The target is a DnaA-related protein from Gammaproteobacteria.

Target sequence: MIDQLPLRVQLREETTFANFYGGNNITLLKALNELLEGKGESFIYLWGEPSVGRTHLLQACCHTMNNRSLEAMYLPLKTPQLAPSILQGLESKPLICIDDIDAVLSQPDWEEALLHFYNRVRESQVKLVIAGNYVPPQLNCQLADLRSRLSWGLVFQVIGLTDAEKIKALQMRAHDRGFELSDEVGQFLLRHYPRDMSALFNLLDKLDQASLIAQRKLTVPFVKEVLNISLPTSGKD

Starting minibinder: SKKYPLPHAINKNGQMLFLEAEVDGDDDDDDDDAEVTITAKVFGTDESYEVKFTLGEVDAMTITELRDAVLARIQ

The two are predicted to dock like this:
Amino acid sequence: MIDQLPLRVQLREETTFANFYGGNNITLLKALNELLEGKGESFIYLWGEPSVGRTHLLQACCHTMNNRSLEAMYLPLKTPQLAPSILQGLESKPLICIDDIDAVLSQPDWEEALLHFYNRVRESQVKLVIAGNYVPPQLNCQLADLRSRLSWGLVFQVIGLTDAEKIKALQMRAHDRGFELSDEVGQFLLRHYPRDMSALFNLLDKLDQASLIAQRKLTVPFVKEVLNISLPTSGKD
Amino acid sequence: SKKYPLPHAINKNGQMLFLEAEVDGDDDDDDDDAEVTITAKVFGTDESYEVKFTLGEVDAMTITELRDAVLARIQ
Repeated sequence: MIDQLPLRVQLREETTFANFYGGNNITLLKALNELLEGKGESFIYLWGEPSVGRTHLLQACCHTMNNRSLEAMYLPLKTPQLAPSILQGLESKPLICIDDIDAVLSQPDWEEALLHFYNRVRESQVKLVIAGNYVPPQLNCQLADLRSRLSWGLVFQVIGLTDAEKIKALQMRAHDRGFELSDEVGQFLLRHYPRDMSALFNLLDKLDQASLIAQRKLTVPFVKEVLNISLPTSGKD
Repeated sequence: SKKYPLPHAINKNGQMLFLEAEVDGDDDDDDDDAEVTITAKVFGTDESYEVKFTLGEVDAMTITELRDAVLARIQ
């Protein structure tokens, strides 16, 4: 009986490439598309702060493969109670996405297993995308050979959107759907909602439908009504 | 002009280079003669280089080929 957690973690439905606003990541998106089509490099390392969209991109790669009826493995290494043996046999899959590599670095058994895994993948036709918090020279990685391997494919920084860029992206999406989103409403949404762009786009779609049904302009008061955003007045109860 | 991160490169000395492209004339994507300036900053130092390509050259390459072409022009 295997004591490890299941090999496959459920992908979020919304983490598709269609829901990822490219911003300053257009060349990274091109490189990922080339990788998924079997062109160019078969290994990409992504780095950046946790909120910049790394997990979204890894899961989008997996969704793309699944839509082509090809196997993909998404493996978040922050998952509790994982052992390095989970890496055995993964090189039989067309795509492997490893998230949160920092969580297992400086552990000798994990670093050695990752190095051997990388070497097996390089000897096969497997596509590999790995995400971490830092560029490889700054990773807390004790095994120099592993640190070097992480730099042998393409190494990209994932660039987060600024608040202005997030508002612009929302306004462009609104315009594409046939309505206008004011700066005021855009700023209101950013202050009161998670800064995940896929969630913000889904919210925008809901607001568009609510606006059409109610035959009202998309104003801050209307948005508050639709989203049930309450002032802190619950103390009257 | 817009700036676009490119994949990092490793030179012959083992140093990592951060690459960033900037495309001039950003309202005309059909101009293959538009200038693309790629800045390569040596990680951990103040040293940097600029190399120039045309948009037509860039569009003809994969991302991997572009990174390697930048390295070749820097030496």

All structures and binding outcomes here are computed predictions, not laboratory measurements.

The candidate bearing H8E is predicted to bind far more weakly than the starting design. The binder's His8, in a loop, hydrogen-bonds to the target's Trp47 and rests against Val155, with which it also pairs backbone to backbone. With glutamate, the binder cannot be placed reliably. Trading a ring for a negative charge may unsettle these contacts in this particular sequence. The starting design remains the current lead.

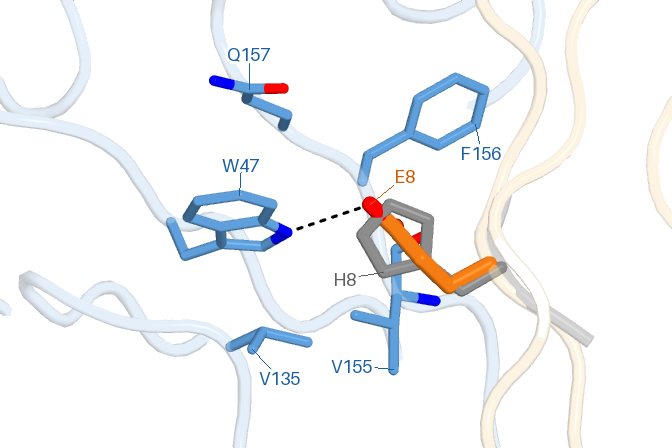
H8E beside the target's Trp47 and Val155, with the old side chain in gray, the new one in orange and target residues in blue. Each close-up shows one of several predicted models, with close polar atoms joined by dashes; the text follows the consensus of the predictions, so the two can differ.

What K3S does is reduce predicted binding. Neither lysine nor serine keeps a steady contact with the target from this spot in the binder's first strand, so the contacts don't explain the loss.

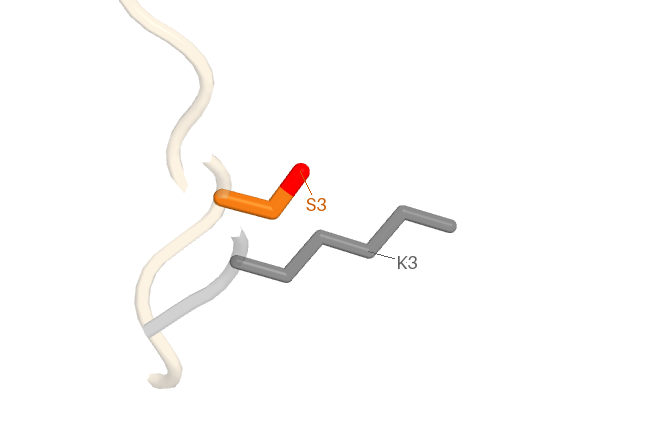
K3S, with no target residue near enough to be drawn.

Against the current lead, M16E comes out weaker in the prediction. Met16, on the binder's third strand, lies against the target's Val135 and Pro137, while glutamate keeps only Pro137. The binder's Phe18 also loses Val135, and its His8 now touches Trp47 without a hydrogen bond. A charged side chain probably suits this nonpolar patch poorly.

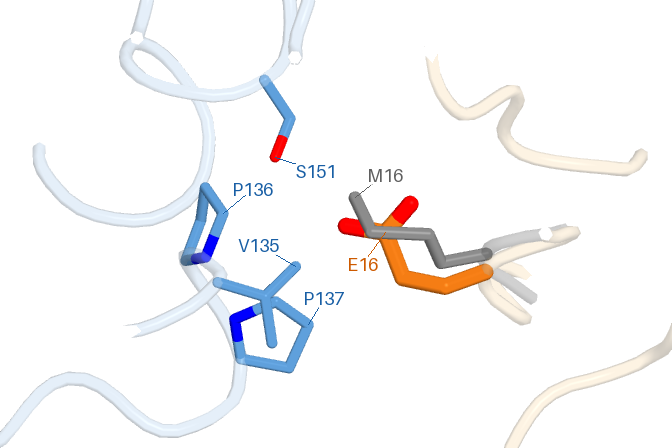
M16E with the target's Val135, Pro136 and Pro137.

For L6Y, modelled binding is much lower. Tyrosine in this binder loop touches the target's Thr27 just as leucine does, but contacts shift elsewhere. The binder's His8 trades its hydrogen bond to Trp47 for one to the Val155 backbone, and its Phe18 comes away from Val135. The bulkier ring may nudge the loop out of position.

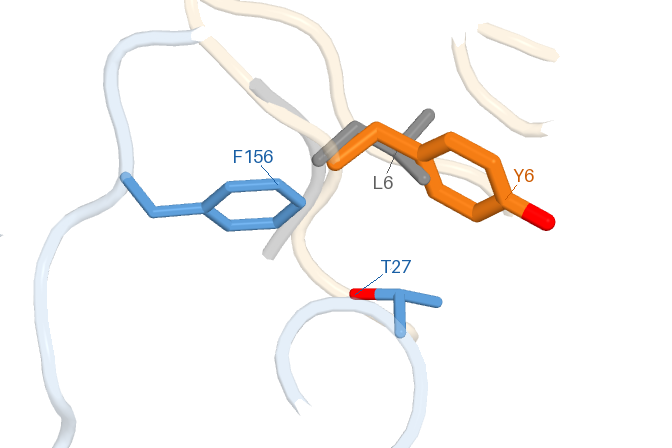
L6Y near the target's Thr27 and Phe156.

According to the prediction, I63K makes the binder far worse at holding the target. Ile63, in the binder's second helix, nestles among the target's Thr27, Lys30, Ala31 and Phe156, and its backbone hydrogen-bonds to Glu34. The lysine candidate has no dependable binding mode, plausibly because it brings a positive charge into a largely nonpolar site beside the target's own lysine.

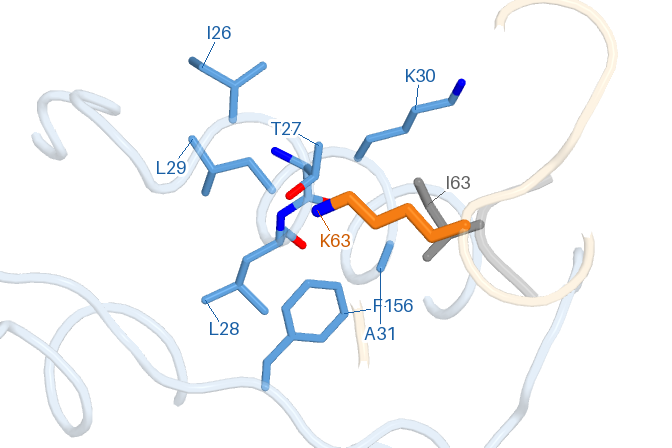
I63K laid onto the earlier design's pose, among the target's Thr27, Lys30, Ala31 and Phe156.

For this binder, L6F severely hinders predicted binding. Where leucine leans on the target's Thr27, phenylalanine leaves the whole binder's placement uncertain. Since it lacks tyrosine's hydroxyl, the size or shape of the ring looks like the shared problem.

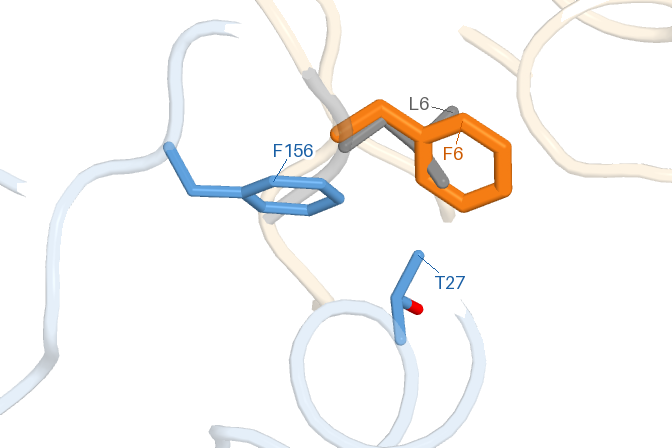
L6F beside the target's Thr27 and Phe156.

The candidate bearing P5Q outperforms the current lead in predicted binding. Position 5, on the binder's first strand, keeps its backbone hydrogen bond to the target's Thr27, and glutamine adds one to the backbone of Gln157. Proline has no polar side chain to offer, so the new bond is a likely source of the gain. This candidate becomes the current lead.

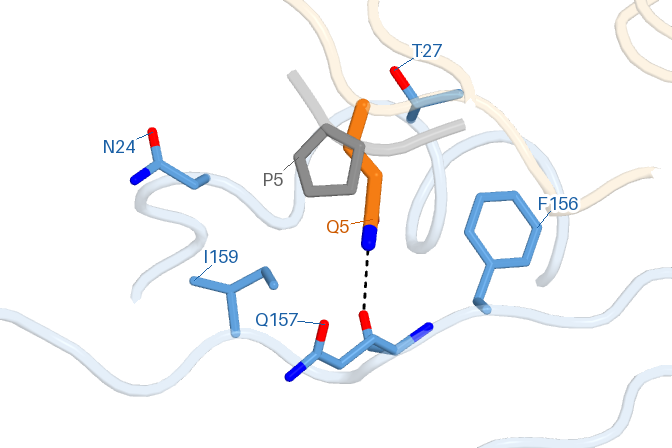
P5Q with the target's Thr27, Phe156, Gln157 and Ile159.

What L6R does is cut predicted binding sharply. In the current lead, Leu6 only grazes the target's Thr27 and Phe156, yet arginine yields no trustworthy complex. Aromatic and charged replacements have now both fared badly, suggesting that this loop position has little tolerance for side chains larger than leucine.

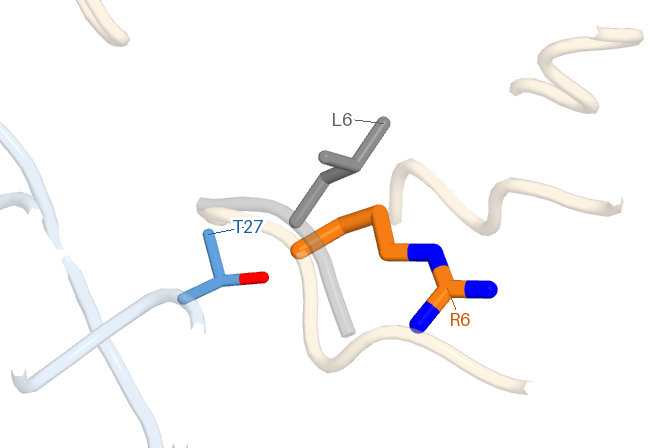
L6R next to the target's Thr27.

Compared with the current lead, R67Y is computed to be far weaker. Arg67 reaches from the binder's second helix to hydrogen-bond with the backbone of the target's Gly153, whereas the tyrosine candidate finds no clear position. A stiff ring probably cannot stand in for arginine's long, flexible hydrogen-bond donor.

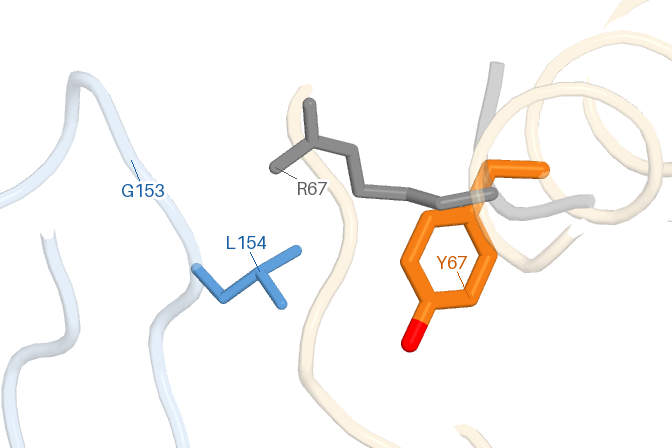
R67Y near the target's Gly153 and Leu154.

For H8F, expected binding is much lower. Phenylalanine keeps the backbone pairing with the target's Val155 and presses against Trp47, Val135 and Val155, but it cannot form histidine's hydrogen bond to Trp47. The binder's Met16 and Phe18 also lose touch with Val135. Extra nonpolar contact at position 8 apparently does not make up for these losses.

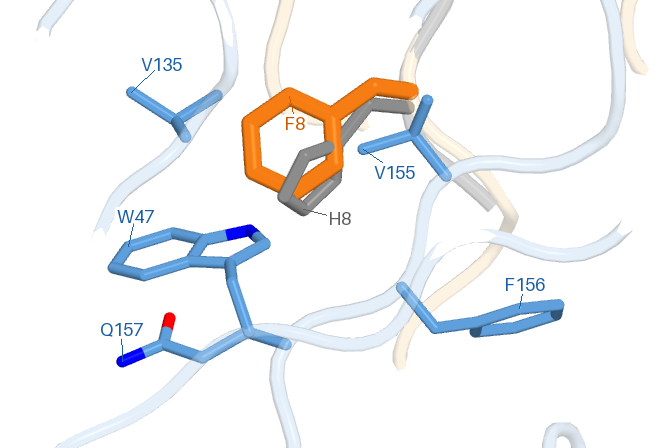
H8F among the target's Trp47, Val135 and Val155.

According to the prediction, P7A leaves the binder about as good at holding the target as before. Alanine in this binder loop covers the target's Leu154 and Phe156 as proline does, so a small nonpolar side chain seems sufficient. New contacts elsewhere, including the binder's Thr62 against the target's Glu34, bring no clear benefit. The current lead keeps Pro7.

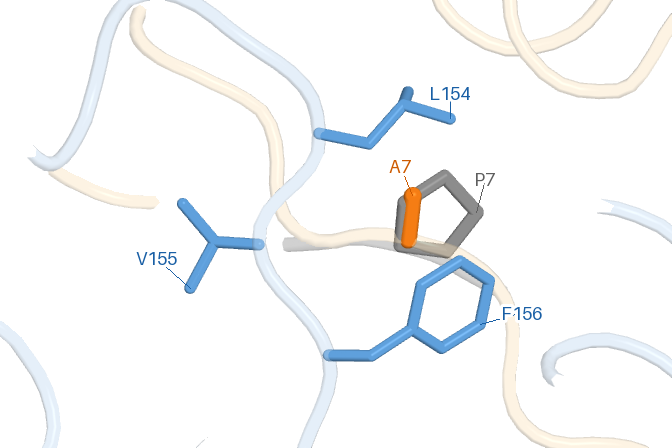
P7A beside the target's Leu154, Val155 and Phe156.

For this binder, M16Y helps predicted binding. In the current lead, Met16 touches the target's Val135, Pro136 and Pro137, and tyrosine keeps these while extending to Val155. The binder's Gln5 also settles against Gln157, and its His8 against Trp47. Aromatic rings often fit well against prolines and valines, which may explain the gain. Tyr16 is carried forward with Gln5.

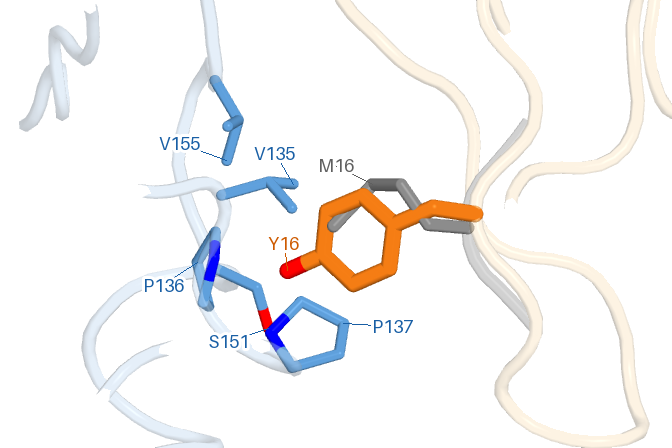
M16Y with the target's Val135, Pro136, Pro137 and Val155.

The candidate bearing Q5Y, H8F, F43H and I63W falls far short of the current lead in predicted binding. No reliable complex emerges. The substitutions remove the side chains that hydrogen-bond to the target's Gln157 and Trp47, make a binder loop residue on Val135 and Gln138 more polar, and put a bulky ring where isoleucine meets Lys30 and Ala31. H8F is harmful alone, but its share of this loss cannot be separated out.

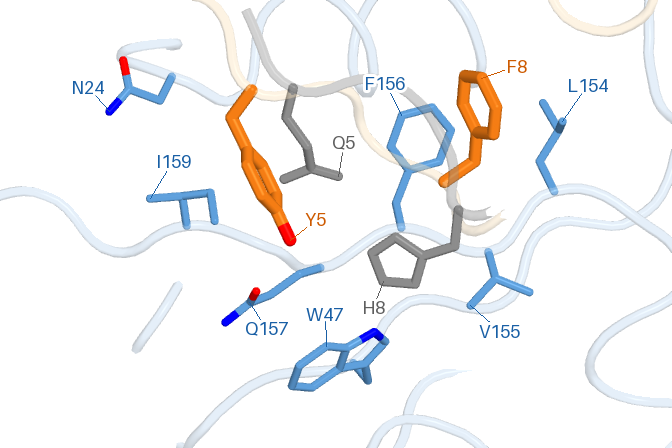
Q5Y and H8F laid onto the earlier design's pose, near the target's Trp47, Val155 and Gln157.

What Q5N, Y16P, F43Y and A72E do together is greatly reduce modelled binding. The binder's shorter Asn5 keeps the backbone bond to the target's Thr27 and touches Ile159, but loses Gln157. Its Pro16 retains only Pro137, and its Tyr43 keeps Gln138 but loses Val135. Position 72, in the binder's second helix, has no lasting contact either way. Proline may also distort the third strand, though no single substitution can be blamed.

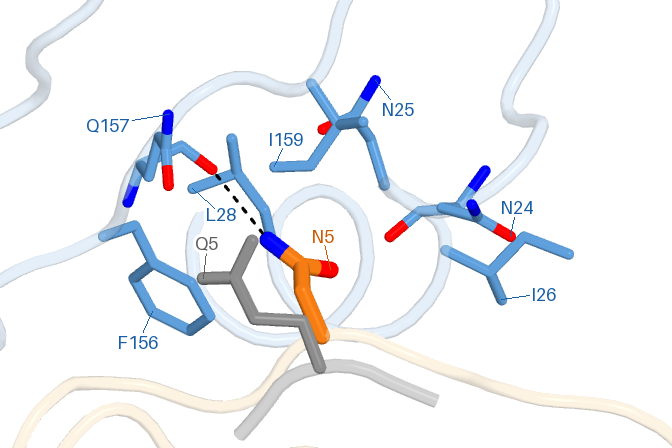
Q5N near the target's Phe156, Gln157 and Ile159.

Against the current lead, the combination of H8E, A34V, K41R and I63M is predicted to be stronger. The binder's Glu8 hydrogen-bonds to the target's Trp47 and pairs with the Val155 backbone, as histidine does. Its Met63 gives up Lys30, keeps Ala31, and picks up Thr27, Phe156 and a backbone hydrogen bond to Glu34. Binder positions 34, in a loop, and 41, on the fourth strand, make no steady target contact before or after.

Elsewhere, the binder's Tyr4, Gln5 and Thr62 gain contacts, while its Tyr16 and Phe43 lose some. H8E alone is very damaging in the starting design, so its effect seems to depend on the surrounding sequence. Flexible, nonpolar methionine may contribute, but nothing isolates it. All four substitutions are kept.

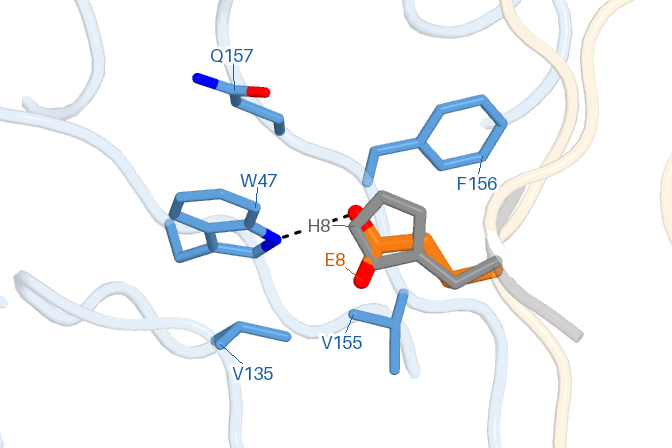
H8E with the target's Trp47, Val135 and Val155.

The best design carries P5Q, H8E, M16Y, A34V, K41R and I63M, and it is predicted to bind far better than the start, with a confidently modelled interface.

Final sequence: SKKYQLPEAINKNGQYLFLEAEVDGDDDDDDDDVEVTITARVFGTDESYEVKFTLGEVDAMTMTELRDAVLARIQ

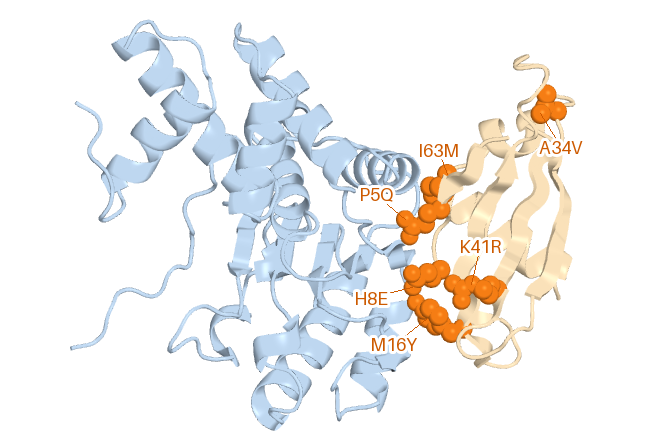
The whole final complex, with the target in pale blue, the binder in pale orange and the side chains that differ from the start as orange spheres.

The predictions favor a binder that follows the target's strand from Leu154 to Gln157. That means glutamine at binder position 5 to reach the Gln157 backbone, a small nonpolar residue at 7, and a residue at 8 that pairs with Val155 while hydrogen-bonding to Trp47. Histidine fills that role, and glutamate does so only alongside other substitutions. Around this core, they favor tyrosine at 16 on the target's Val135 and Pro137, isoleucine or methionine at 63 near Ala31 and Phe156, and arginine at 67 for the Gly153 backbone.

They argue against glutamate at 16, lysine at 63, phenylalanine at 8 and tyrosine at 67. They also favor keeping the binder's Lys3 and, especially, avoiding larger replacements for its Leu6, even though neither residue makes much contact with the target.